# Fitting a minibinder to a CGNR zinc finger protein

The binder covers a largely hydrophobic surface where helices meet strands, edged by polar and acidic side chains. This surface belongs to the target, a zinc finger CGNR domain-containing protein from Actinomycetes.

Target sequence: MAASSSSAPGRLETVRRFVNTRDIEAGTDATATPPDLSRWLREAELLDARTEVTAAQVRQASTLREALREALVANHSGGPIPPDTIAVLNQVAARAQVTLSITADLGWVARPRAGGVEGALGTLVTIVADAMTDATWARLKICINDTCRWAFYDHSRARSGKWCSMRVCGNRAKQQTWRARREP

Starting binder: SSDEVGLTFWLDILVQNHRDGRVSKREARQLAQAMARRFIRGNAPQGPRRARRAARRLLRQFERALNQ

A model of the two together, with the target as the first chain:
Amino acid sequence: MAASSSSAPGRLETVRRFVNTRDIEAGTDATATPPDLSRWLREAELLDARTEVTAAQVRQASTLREALREALVANHSGGPIPPDTIAVLNQVAARAQVTLSITADLGWVARPRAGGVEGALGTLVTIVADAMTDATWARLKICINDTCRWAFYDHSRARSGKWCSMRVCGNRAKQQTWRARREP
Amino acid sequence: SSDEVGLTFWLDILVQNHRDGRVSKREARQLAQAMARRFIRGNAPQGPRRARRAARRLLRQFERALNQ
Repeated sequence: MAASSSSAPGRLETVRRFVNTRDIEAGTDATATPPDLSRWLREAELLDARTEVTAAQVRQASTLREALREALVANHSGGPIPPDTIAVLNQVAARAQVTLSITADLGWVARPRAGGVEGALGTLVTIVADAMTDATWARLKICINDTCRWAFYDHSRARSGKWCSMRVCGNRAKQQTWRARREP
Repeated sequence: SSDEVGLTFWLDILVQNHRDGRVSKREARQLAQAMARRFIRGNAPQGPRRARRAARRLLRQFERALNQ
């Protein structure tokens, strides 16, 4: 990948990388098994210690990831966040026992009380909710190239980015559209 | 509207935290105001009056839920 700015700001980048654990173009999933999920969460600094991970927890993570992917697709049209995504966010937050505290500067912090995978997924959900509150969420999108579907952050001024990379996916799609117009 | 999902999410968690005995009503109101301020600030470029109106509506819903 070029030094392009497909990366999201701050902690939202971890969410983008989480969605991208399933690479649709390559047909791979970096969190497909309990050891894979454990490793990914530790490398993402969402899980501090080695924790046994269950098949059920892999399914919980996959459910969250795909619900987030659907919401990122919806961001292209400015449409509502899908009801199924909202339901999954609420379920994850409940399992994580997300708890709120006021800070000295009269802000607030959210922390999962649950440990392990539930806590890690809860942290991802708090990051998502923060991004929705500060409006950076709308810029996180899925590449519209059907064979790519990579999650990217739309840094464009007009918030109109469609592809994860203009160099590759954007040019490929524009060539296809130009050719389609020339065919009767 | 979907713009409000983040604030709604936080306010709902806050009501649940209060019902579970984890925060007092006074703390919950303080936190709700902090959440509303951040929501308004984050959405001001897209329409500060719209953001303020939405925040006020959601805070009224929060207050009703807090008192149930």

All structures and binding outcomes here are computed, not measured in a laboratory. Each round compares a mutation with the template, the best design so far. The binder has 68 residues, and every residue cited with a higher number is the target's.

## The two binder helices and their connecting loop

Round 1. Binder F9, in helix 1, nestles among target L89, A93, V125 and A129. Is the F9Q variant worse at binding than the template?

Result: Yes, it is predicted to be far worse. Glutamine keeps only L89 of those partners and hydrogen-bonds to N90, which apparently cannot repay the loss of a ring buried in a hydrophobic pocket.

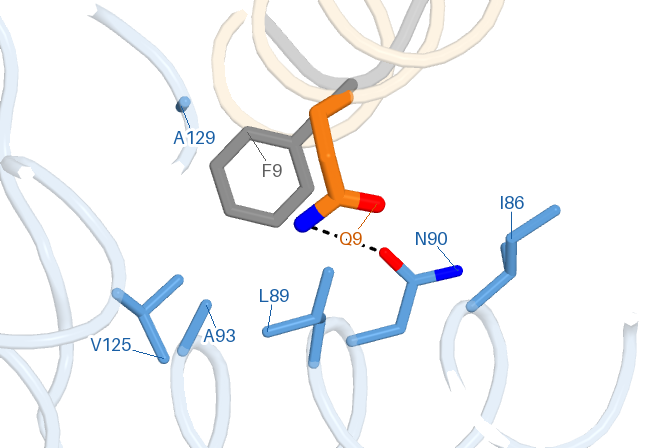
F9Q, with the old side chain gray, the new one orange, and target I86, L89, N90, A93, V125 and A129 blue. Throughout, dashed lines are the polar contacts of just the one model drawn; only those that persist from model to model count as bonds in the text.

Round 2. Binder R38, in helix 2, lies against target W108 and forms a salt bridge with D130. Does R38Y strengthen the binder's hold?

Result: Yes, predicted binding strengthens, and R38Y joins the template. Tyrosine gives up the salt bridge but keeps W108, rests against T133 and D134, and hydrogen-bonds to D134. A ring with a polar tip probably suits this partly aromatic, partly acidic patch.

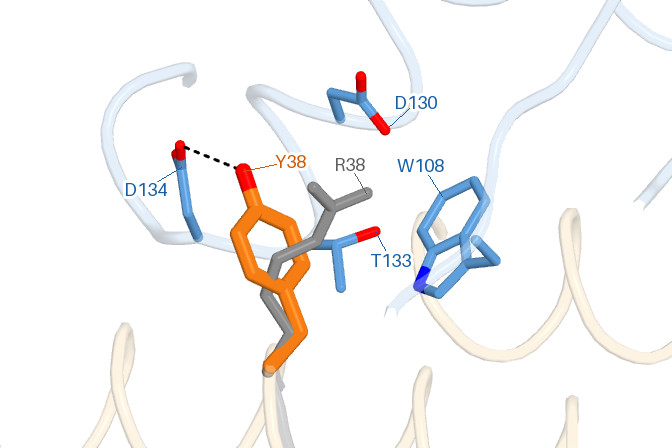
R38Y beside target W108, D130, T133 and D134.

Round 3. Binder R22, in the loop, touches target T99 and the similarly charged R113. Should R22I be considered a downgrade?

Result: No, it is essentially a lateral move in the predictions, and the template keeps R22. Isoleucine still meets T99 and removes the pairing of positive charges, which suggests that this repulsion costs little.

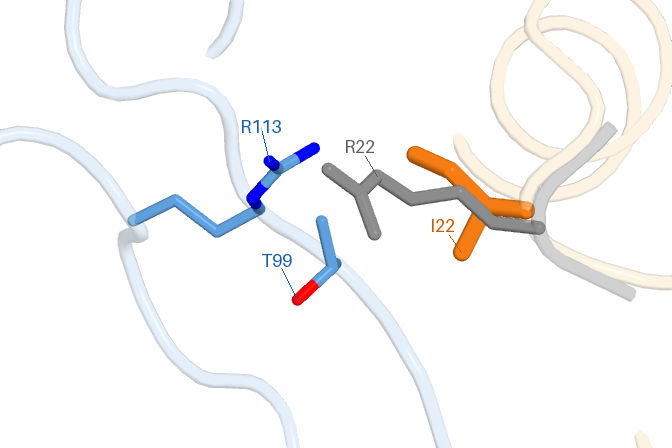
R22I with target T99 and R113.

## Along the target's helices

Round 4. Binder F9 occupies the pocket of target L89, A93, V125 and A129. In terms of binding, is F9H an improvement or a regression?

Result: A large predicted regression. Histidine retains most of these neighbors, loses A93 and hydrogen-bonds to N90, as glutamine does. A ring alone seems insufficient, perhaps because burying its polar nitrogens is costly.

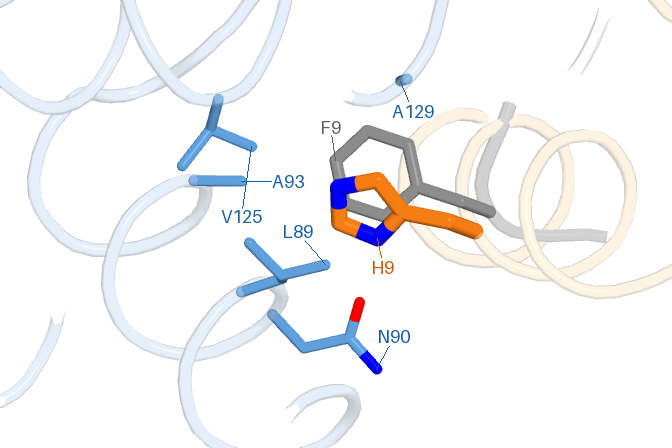
F9H among target L89, N90, A93, V125 and A129.

Round 5. Binder V5, early in helix 1, touches target I81, I86 and M132. Does V5T undermine what the template does well?

Result: No, it is expected to keep pace, and V5 stays. Threonine holds I81 and I86 but lets go of M132. Its branched shape resembles valine's, which may explain the tolerance.

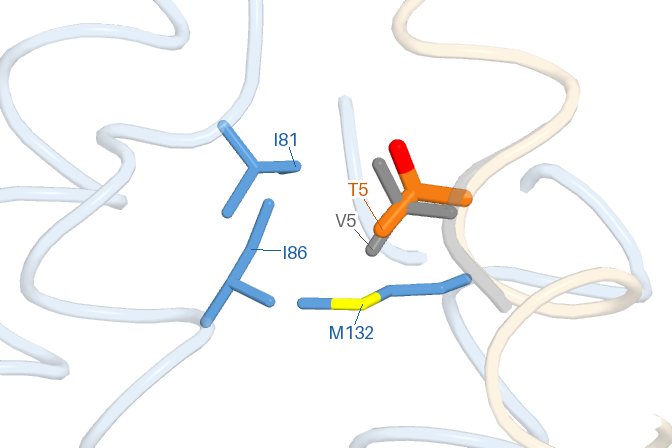
V5T near target I81, I86 and M132.

Round 6. Binder D3, near the start of helix 1, only grazes target M132. Is the D3A variant worse at binding than the template?

Result: No, it is predicted to be better, and D3A is carried forward with R38Y. Alanine merely brushes M132 and T133, but the backbone of binder L7 gains a hydrogen bond to T133. A small, uncharged residue may let the helix settle more favorably.

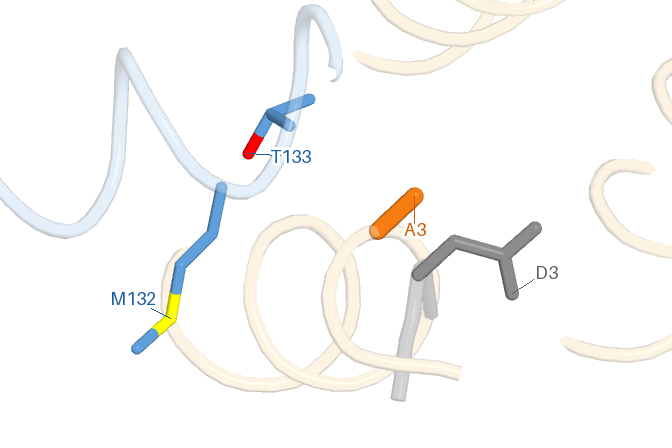
D3A alongside target M132 and T133.

Round 7. Binder N43, in helix 2, hydrogen-bonds to the backbone of target T133. Does N43V tighten the binder's grip?

Result: No, computed binding gets weaker. Valine's side chain cannot make that bond and scarcely reaches T133. The backbone bonds from binder G6 and L7 to T133 also vanish, so asparagine may help position both helices.

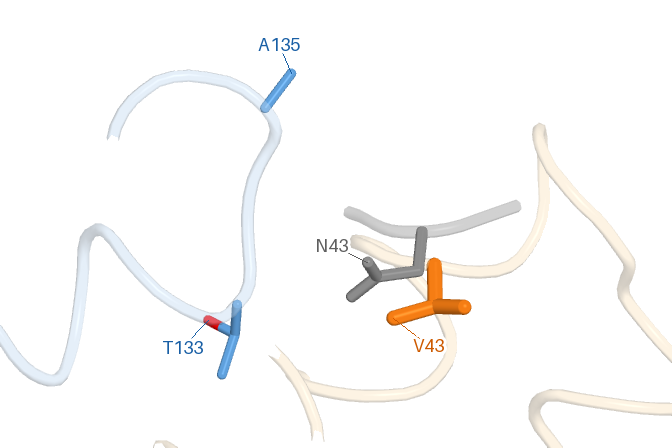
N43V with target T133 and A135.

Round 8. Binder L7, in helix 1, bonds to target T133 through its backbone. Should L7E count as a downgrade?

Result: Yes, a predicted downgrade. Glutamate makes only glancing contact with T133, the backbone bonds from positions 6 and 7 are lost, and binder L31 leaves target W108. Leucine may support the helix placement that these contacts require, so even a backbone bond can depend on the side chain.

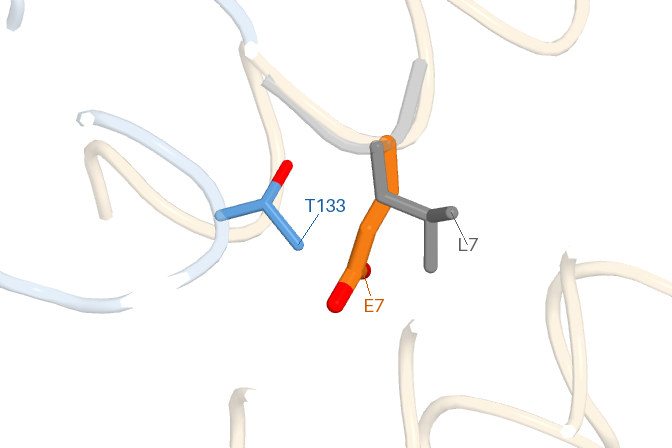
L7E next to target T133.

## Across the target's strands and neighboring helices

Round 9. Binder W10, in helix 1, spans target strand residues L100, W108 and A110 and helix residues T126 and A129. Is W10L an improvement or a regression?

Result: A severe regression in modelled binding. Leucine reaches only W108 and A129, and binder G6 and L7 lose their bonds to T133. Bridging strands and helix likely takes tryptophan's broad double ring.

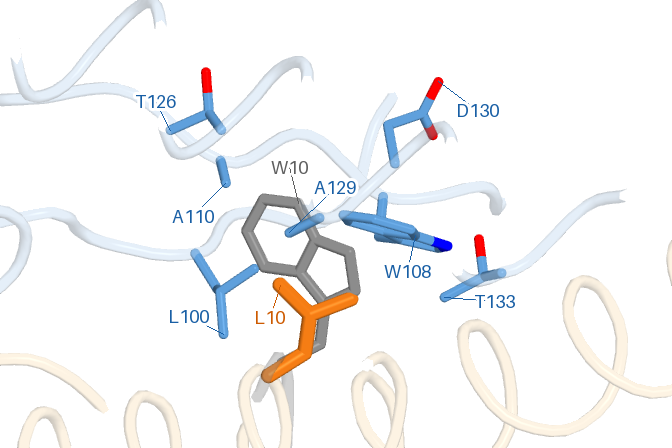
W10L amid target L100, W108, A110, T126, A129, D130 and T133.

Round 10. Binder R37, in helix 2, hydrogen-bonds to the backbone of target L106. Does R37Y undermine the template's hold?

Result: Yes, it is predicted to undermine it. Tyrosine finds no lasting partner, and binder A34 loses contact with target G107. Arginine's flexible reach probably suits this backbone site, whereas the same substitution at position 38 has side chains to lie against.

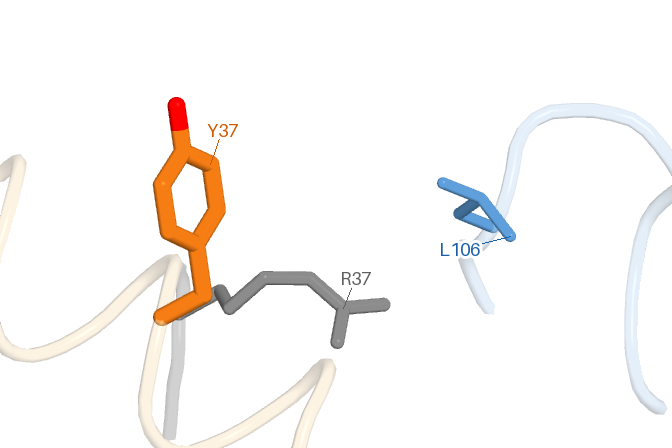
R37Y near target L106.

Round 11. Binder F9 sits against target L89, A93, V125 and A129. Is the F9Y variant a worse binder than the template?

Result: Yes, far worse by prediction. Tyrosine keeps A93, V125 and A129 but loses L89, while binder V5 slips off I86 and binder I13 off V98. The added hydroxyl may crowd the pocket. Together with glutamine and histidine, it suggests a site that tolerates polar groups poorly.

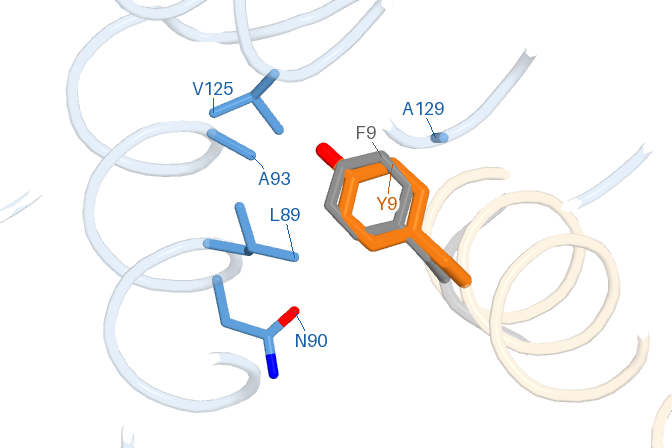
F9Y among target L89, N90, A93, V125 and A129.

Round 12. Binder I13, in helix 1, rests on target strand residues V98 and L100. Does I13L strengthen binding?

Result: No, predicted binding stays roughly where it is, and I13 remains. Leucine touches the same partners, so the exact branching of this hydrophobic side chain appears unimportant.

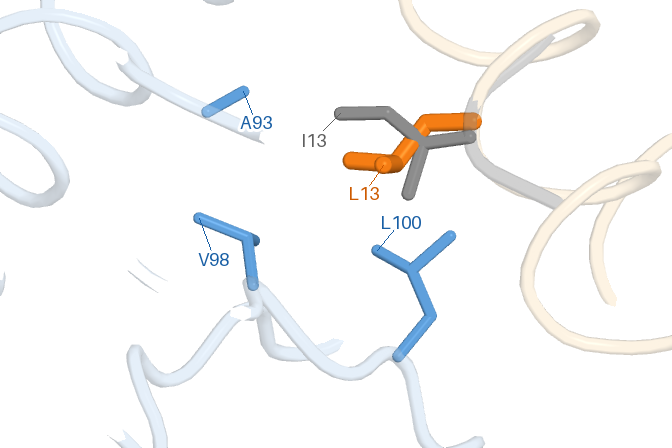
I13L beside target A93, V98 and L100.

Round 13. Binder I13 covers target V98 and L100 in the template. Should I13K be considered a downgrade?

Result: Yes, a steep computed downgrade. Lysine only skims A93, A94 and L100, and binder F9 loses L89. Its charge is probably hard to bury, leaving the hydrophobic patch poorly covered.

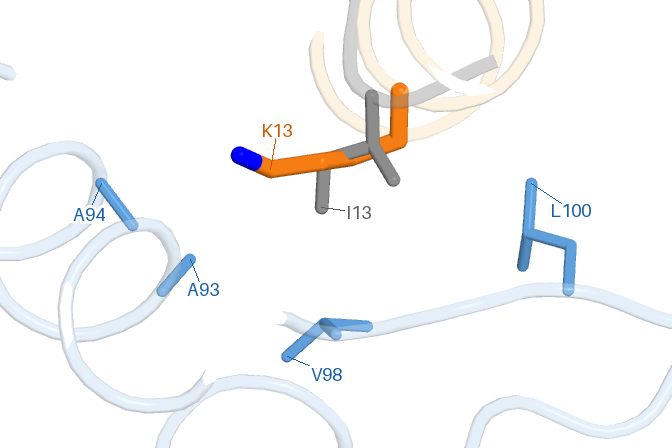
I13K with target A93, A94, V98 and L100.

## The first turns of helix 1

Round 14. Binder A3 lightly touches target M132 and T133. In terms of binding, is A3Y an improvement or a regression?

Result: A large regression is predicted. Tyrosine just grazes M132, the bonds from binder G6 and L7 to T133 disappear, and binder Y38 leaves D130. With alanine favored over both aspartate and tyrosine, a small side chain seems to help seat the helix.

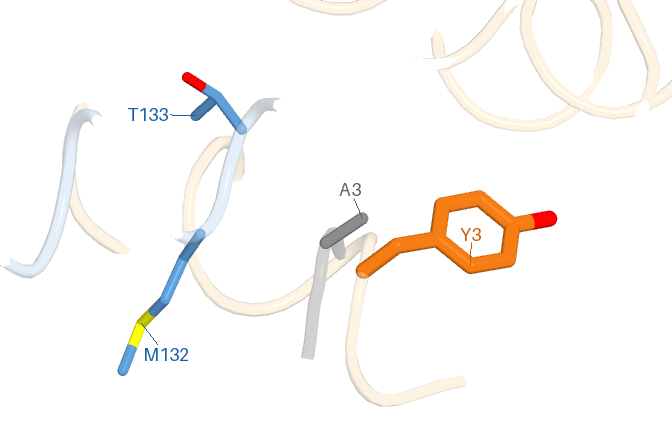
A3Y alongside target M132 and T133.

Round 15. Binder G6 makes a backbone hydrogen bond to target T133. Does G6Y undermine what the template does well?

Result: Yes, it greatly undermines predicted binding. Tyrosine gains contact with W108 and T133, but positions 6 and 7 lose their backbone bonds, and binder S2 and V5 lift off I81. The ring probably acts as a wedge where glycine allows a close approach.

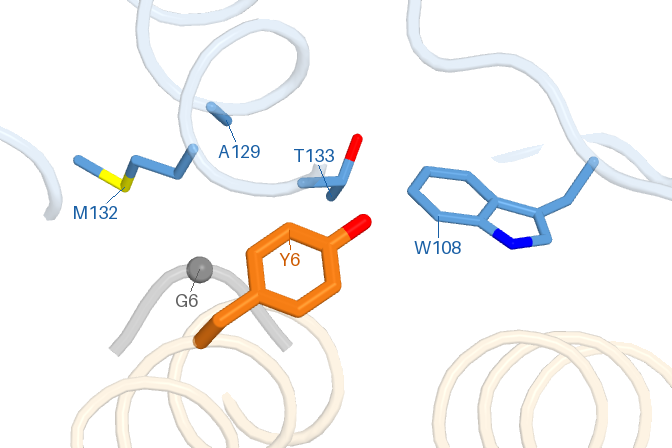
G6Y among target W108, A129, M132 and T133.

## The whole interface

The best design carries D3A+R38Y and is predicted to bind far better than the starting one.

Final binder: SSAEVGLTFWLDILVQNHRDGRVSKREARQLAQAMARYFIRGNAPQGPRRARRAARRLLRQFERALNQ

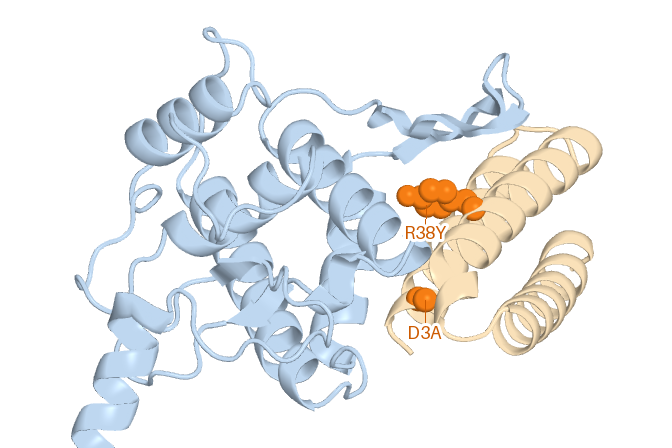
The final complex, with the target pale blue, the binder pale orange and the side chains of D3A+R38Y as orange spheres.

The predictions favor a hydrophobic core on binder helix 1: phenylalanine at 9 for the pocket between target L89 and V125, tryptophan at 10 to span strands and helix, and isoleucine or leucine at 13 over V98 and L100.

Around target T133, they favor a close fit, with alanine at binder position 3, glycine at 6, leucine at 7 and a hydrogen-bonding asparagine at 43. Helix 2 also does best with tyrosine at 38, against W108 and D134, and arginine at 37, reaching the L106 backbone. Positions 5 and 22 are more forgiving, accepting threonine and isoleucine respectively.

The predictions argue against polar groups at 9, a smaller side chain at 10, charge at 7 or 13, bulk at 3 or 6, and giving up the hydrogen bonds that 37 and 43 make to the target's backbone.